Q: What are the two sequences?

A: The target is the PTS-dependent dihydroxyacetone kinase operon regulator of Enterobacteriaceae, possibly just one domain of it: MIYLNICFTEQATDDVSATRLSTSLSFAEVEKEAIINAAQVTGGRIQEMSALLGIGRTTLWRKMKQHGIDAGQFKRRV

The starting binder is a nanobody, numbered sequentially along its chain: QVQLQESGGGLVQAGESLRLSCAASGGTARIFRQGWFRQAPGKEREFVASIDVADGETYAMDFVKGRFTISRDNSKNTLYLQMNSLKPEDTAVYYCAALAVYYSGGRYRVPMYWGQGTQVTVSS

Q: Where does it sit?

A: Mostly against helices. Binder CDR3 lies along target V30, E33 and A34, while framework residues, CDR1 and CDR2 surround target A51 and L52. The structures come from modelling, and every verdict on binding is a prediction drawn from them, not a measurement.

Q: The first mutant carries R30→S in CDR1 with A54→F and Y59→S in CDR2. R30 grazes target F8 and Q11, A54 grazes target Y3, and Y59 rests on target A51 and G54, hydrogen-bonding to the latter's backbone. What happens?

A: Predicted affinity increases, and this becomes the parent sequence, the best design so far. S30 has no steady contact, F54 packs against target F8, and S59 keeps only target A51. Binder S50 gains a hydrogen bond to the target L52 backbone, and V101 meets target V30. Trimming the tyrosine may let CDR2 settle closer, though no single mutation can be credited.

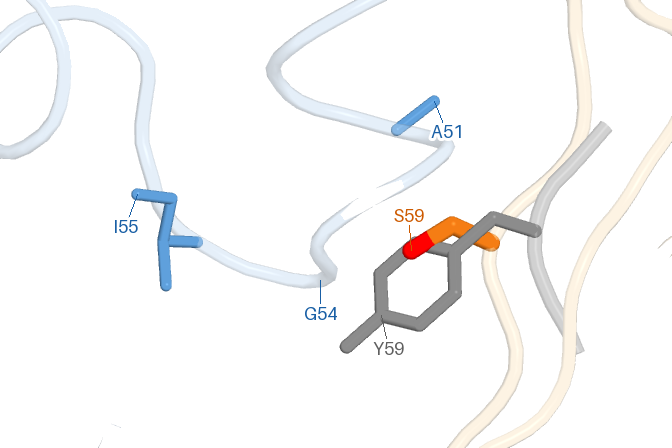
Y59→S beside target A51, G54 and I55, with the old side chain gray, the new one orange and target residues blue. Dashes in these pictures mark polar contacts in a single prediction; only those that persist from model to model count as bonds in the text.

Q: What about S50→W and D52→Y in CDR2, with S104→N in CDR3? Only S50 has steady contacts, hydrogen-bonding to the backbone of target A51 and L52.

A: The modelled interaction gets much weaker, and no reliable pose emerges. Tryptophan lacks the serine's hydroxyl and may be too large to fit there.

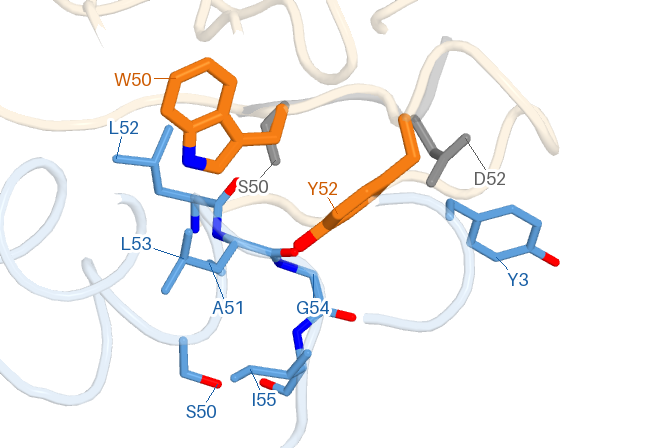
S50→W and D52→Y overlaid on the parent's pose, near target Y3, A51 and L52.

Q: Within CDR3, V101 and Y108 pack against target V30, Y108 also meets target S26, and P111 brushes target N37. How do V101→L, Y108→L and P111→G fare?

A: Predicted affinity is far lower, with the binder's placement uncertain. Reshaping both partners of target V30 while loosening the backbone might unsettle the loop.

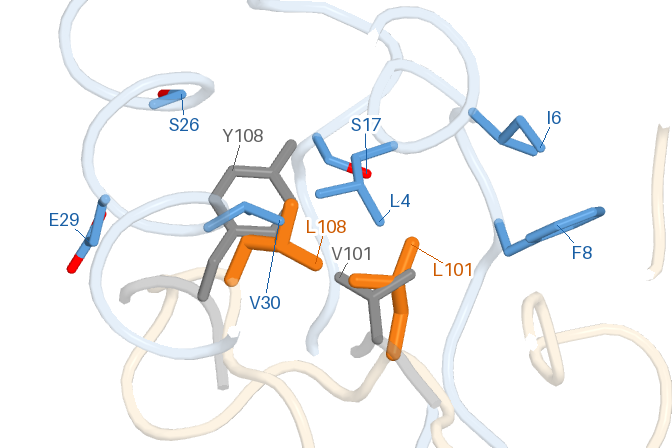
Y108→L and V101→L overlaid on the parent's pose, near target F8, S26 and V30.

Q: Suppose P111→G comes with D52→N and V53→A, at two CDR2 positions without steady contacts?

A: The predicted effect is positive, and all three enter the parent sequence. N52 hydrogen-bonds to target N5, A53 stays clear, and G111 still just brushes target N37. Binder E44 gains a salt bridge to target R76, S59 bonds to the target A51 backbone, and R109 leans on target E33, while R33 stops packing on target L52. The benefit may come from several small adjustments together.

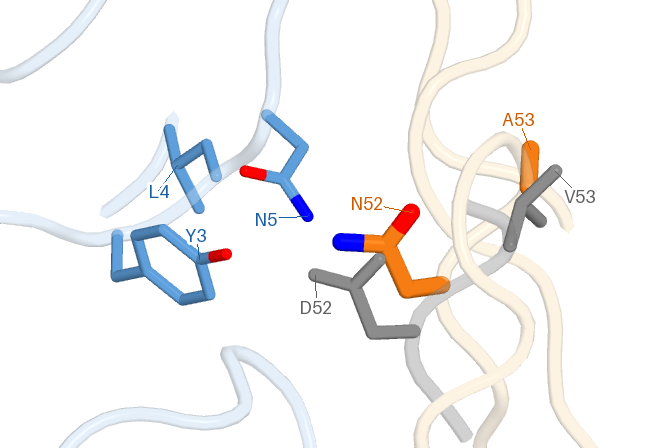
D52→N and V53→A beside target Y3, L4 and N5.

Q: Next come F32→M in CDR1 and F54→L and D55→E in CDR2. F32 packs against target L4, F54 now lacks a steady partner, and D55 grazes target N5.

A: They are predicted to be tolerated, without a gain, so the parent sequence stays. M32 lightly touches target L4, F8 and A34, while L54 and E55 hold no contact. This edge seems forgiving of chemically similar replacements.

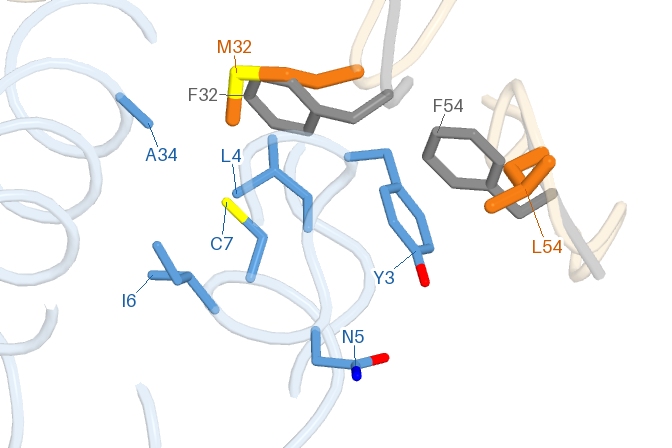
F32→M and F54→L near target L4, N5 and A34.

Q: And V101→Y, V110→I and M112→L in CDR3? V101 now only grazes target V30. V110 nestles against target V30, E33 and A34, with backbone hydrogen bonds to E33 and N37. M112 covers target V41 and bonds to target N37 through its backbone.

A: Predicted affinity decreases sharply, and the pose is unresolved. Backbone bonds need close approach, so even modest changes of shape at 110 or 112 could interfere.

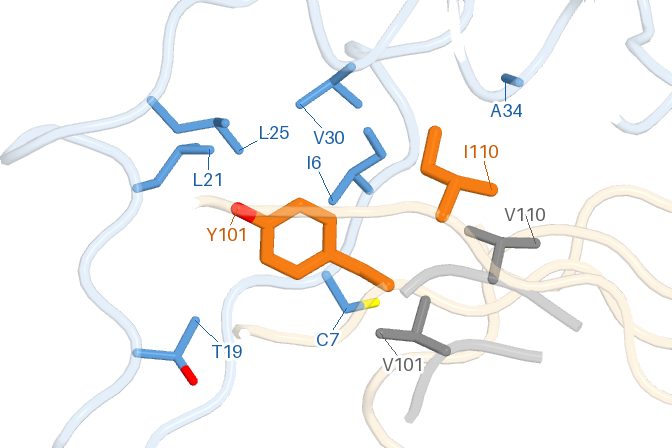
V110→I and V101→Y near target L25, V30 and A34.

Q: What if V101→A and M112→I accompany S59→Y, replacing the CDR2 serine that bonds to the target A51 backbone?

A: That is predicted to be very damaging, leaving no trustworthy pose. Tyrosine occupied position 59 in the starting complex, so branched isoleucine in place of flexible methionine may be the likelier trouble.

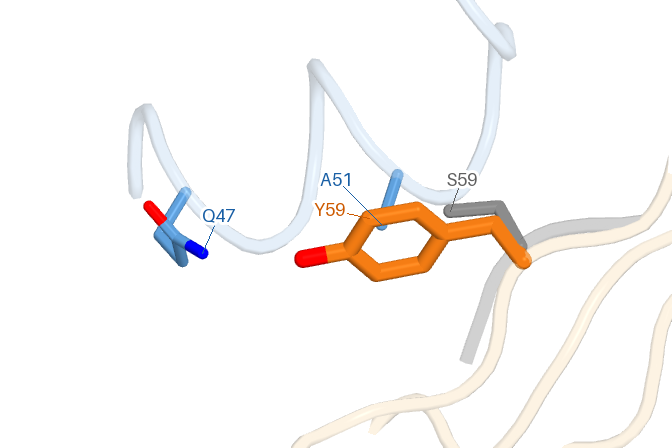
S59→Y overlaid on the parent's pose, beside target Q47 and A51.

Q: How about N52→Y, F54→H and M112→Y? N52 bonds to target N5, F54 is free, and M112 lies on target V41.

A: The predicted effect is strongly negative, and the model cannot place the binder confidently. Rigid rings may not fit where asparagine and methionine do.

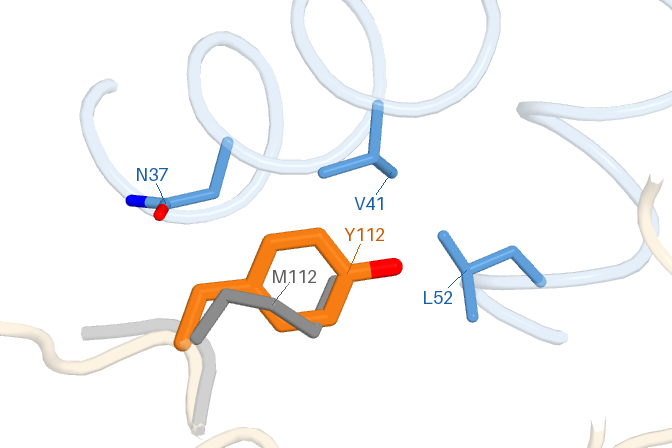
M112→Y overlaid on the parent's pose, near target N37, V41 and L52.

Q: R33 in CDR1 packs against target L53 and, like S50, bonds to the target L52 backbone. D55 skims target N5. What do R33→W, S50→I and D55→M do?

A: They make the modelled interaction far weaker, with no dependable pose. Backbone carbonyls near a helix end typically want hydrogen-bond donors, and this mutant probably takes away two well-placed ones.

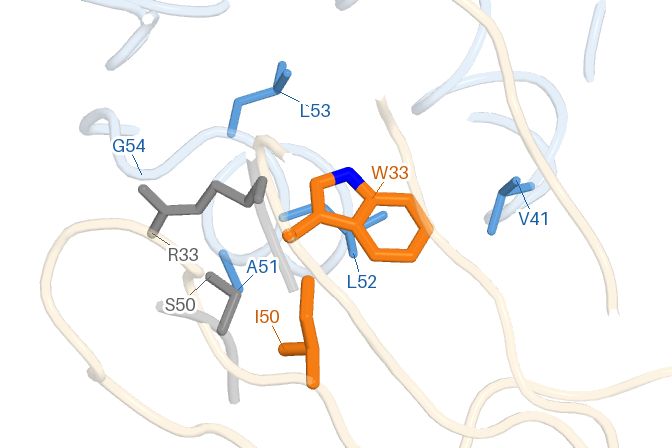
R33→W and S50→I beside target A51, L52 and L53.

Q: Consider L99→G, R107→H and Y108→R in CDR3. L99 packs against target N37, R107 forms a salt bridge with target E33, and Y108 now skims target S26, E29 and V30.

A: Predicted affinity is much lower, and the arrangement is uncertain. Glycine may leave a gap beside target N37, although the other mutations could contribute.

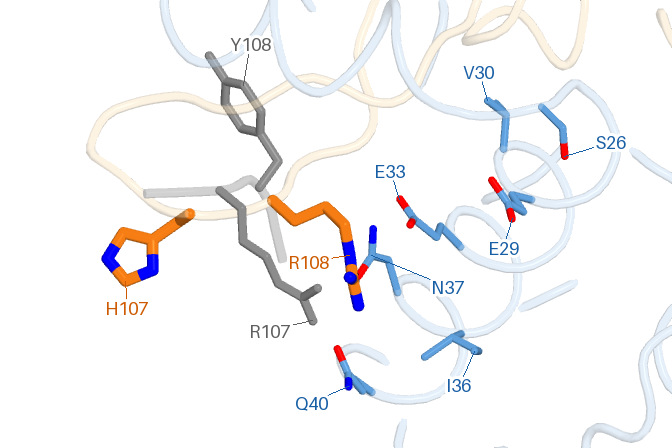
Y108→R and R107→H near target E29, V30 and E33.

Q: What follows from F32→R, S59→A and Y108→W? The old residues meet target L4, target A51 and, lightly, the helix around target V30, respectively.

A: A large decrease in predicted affinity, without a convincing pose. Plausibly, a charge suits the hydrophobic target L4 poorly, and alanine cannot supply the serine's hydroxyl bond.

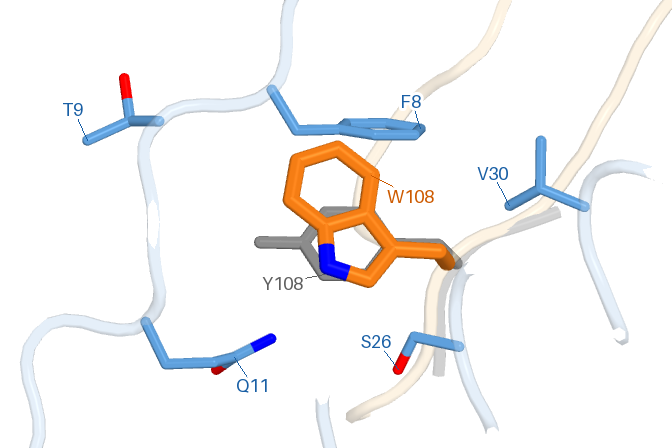
Y108→W overlaid on the parent's pose, near target F8, S26 and V30.

Q: R33 bonds to target L52, N52 to target N5, and CDR3's R109 forms a salt bridge with target E33. How does the mutant with R33→Q, N52→V and R109→G compare?

A: Its modelled interaction is much weaker, and its position is in doubt. Glutamine may fall short of arginine's reach, while valine and glycine have no polar side chains to offer.

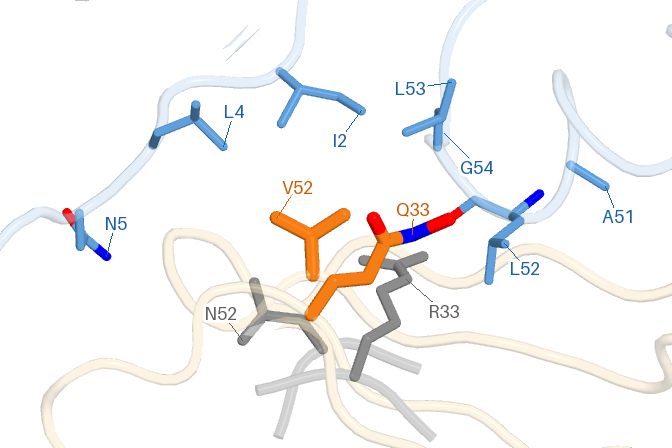
R33→Q and N52→V near target N5, L52 and L53.

Q: And L99→D, R107→E and G111→A in CDR3, where L99 and, faintly, G111 touch target N37, and R107 pairs with target E33?

A: These are predicted to be highly damaging, and no pose is credible. Two new negative charges near target E33 probably bring repulsion.

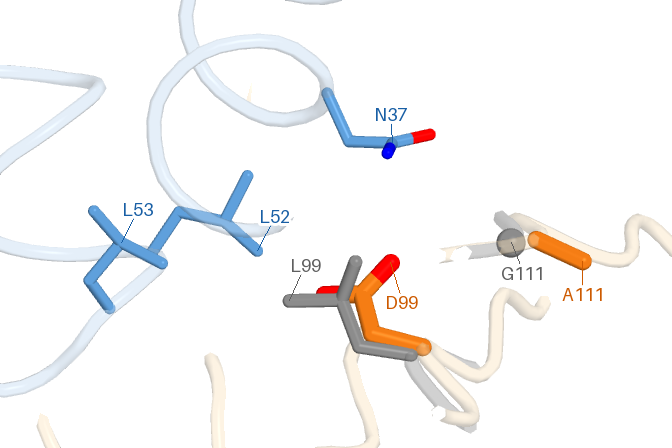
L99→D and G111→A overlaid on the parent's pose, near target N37, L52 and L53.

Q: Take V101→L, R107→N and V110→I. The old residues graze target V30, pair with target E33 and sit against that same helix, respectively.

A: Predicted affinity decreases greatly. The pose shifts, with I110 keeping the valine's contacts while L101 and N107 hold none. Binder R33 regains packing on target L52, but S59 loses its bond to target A51 and L99 leaves target N37. Isoleucine's extra carbon may nudge the binder out of register.

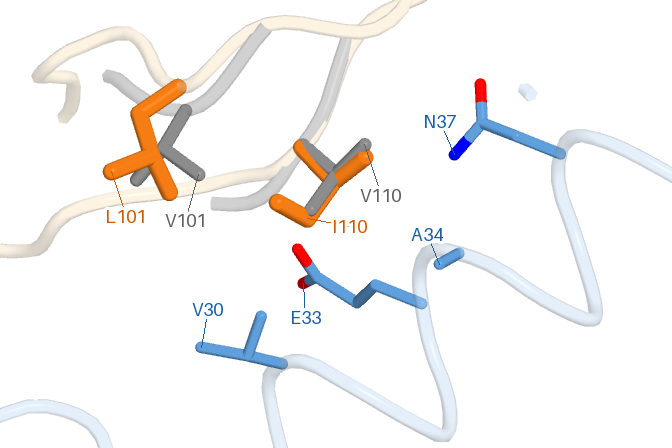
V110→I and V101→L near target V30, E33, A34 and N37, with the parent overlaid on the mutant's pose.

Q: What of F32→Y, N52→W and L99→Y, whose old residues contact target L4, N5 and N37, respectively?

A: The predicted effect is severely negative, with no settled pose. All three side chains grow, so crowding is a reasonable guess.

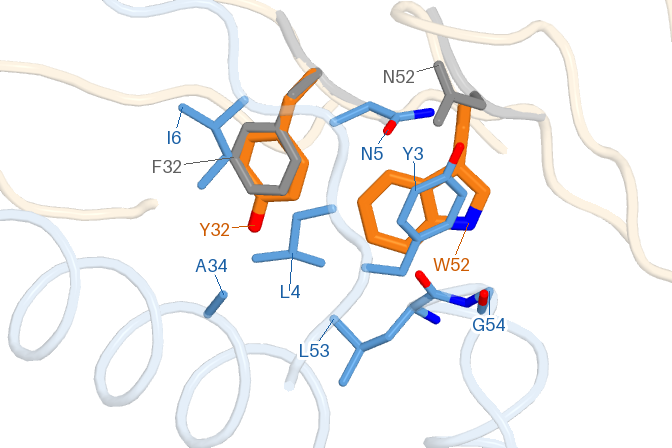
F32→Y and N52→W overlaid on the parent's pose, near target L4, N5 and L53.

Q: How do R107→Y, Y108→P and G111→S do? R107 has the salt bridge to target E33, while Y108 and G111 only skim the same helix.

A: Predicted affinity is essentially unchanged, and the parent sequence is kept. Y107 grazes target S22, L25 and S26, P108 packs against target S26 and V30, and S111 brushes target N37. Binder E44 loses its salt bridge to target R76. The R107 salt bridge thus seems dispensable here, perhaps offset by the proline's packing.

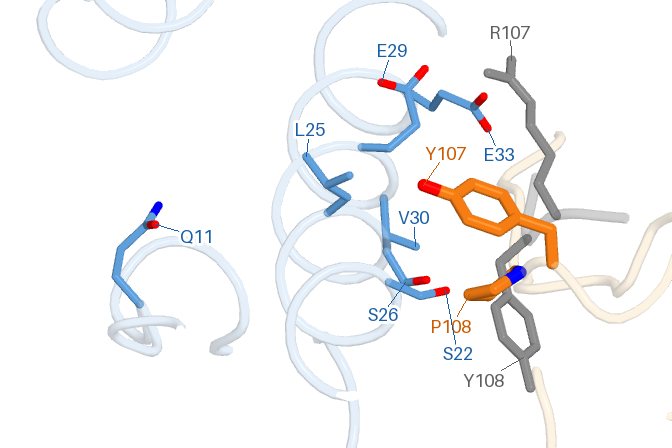
R107→Y and Y108→P near target S26, V30 and E33.

Q: And N52→D, D55→S and V101→L? N52 bonds to target N5, D55 grazes it, and V101 grazes target V30.

A: The predicted effect is neutral, so they are not carried forward. D52 only brushes target Y3, S55 makes no steady contact, and L101 packs against target F8 and V30. That packing may compensate for the lost hydrogen bond. Leucine at 101 is evidently acceptable in this setting, which adds suspicion to V110→I in the earlier mutant.

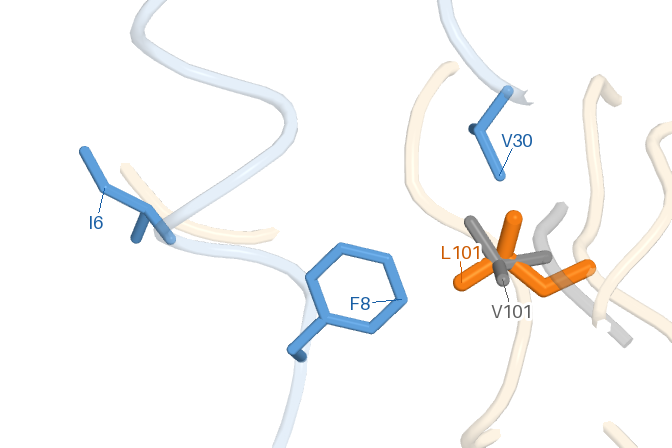
V101→L near target I6, F8 and V30.

Q: Which design is best overall?

A: The parent sequence carrying R30→S, D52→N, V53→A, A54→F, Y59→S and P111→G. Its modelled interface is confident, and its predicted affinity is far higher than the starting binder's: QVQLQESGGGLVQAGESLRLSCAASGGTASIFRQGWFRQAPGKEREFVASINAFDGETSAMDFVKGRFTISRDNSKNTLYLQMNSLKPEDTAVYYCAALAVYYSGGRYRVGMYWGQGTQVTVSS

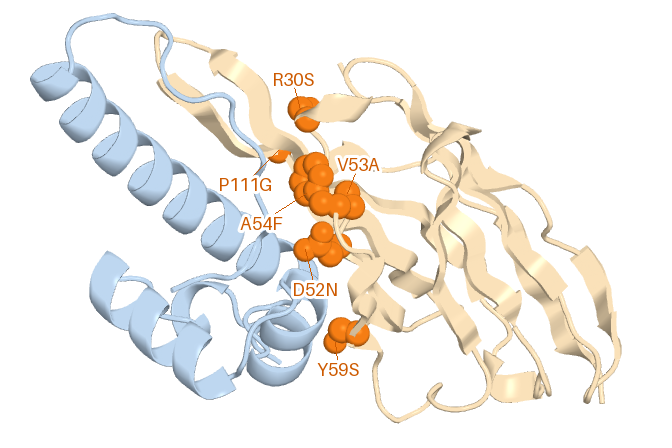
The final complex, target pale blue and binder pale orange, with side chains that differ from the start as orange spheres.

Q: What does this target want from a binder?

A: The predictions favor hydrophobic cover for target V41 and L52, supplied by binder framework residues F37, F47 and W114, with E44 pairing with target R45 and R76. None of those binder positions is varied here. They also favor hydrogen-bond donors facing the backbone of target A51 and L52: arginine at binder position 33 and small serines at 50 and 59. In CDR3, they favor L99, compact V110 and flexible M112 against the helix from target V30 to V41, with R109 facing target E33.

Binder position 52 does best with a small polar side chain and 32 with a hydrophobic one, while 54, 55, 101, 107, 108 and 111 accept some variation. Because mutations come in groups, individual blame remains an inference. Still, the predictions argue against bulk at 50 and 52, replacing R33, L99, V110 or M112, and adding negative charge near target E33.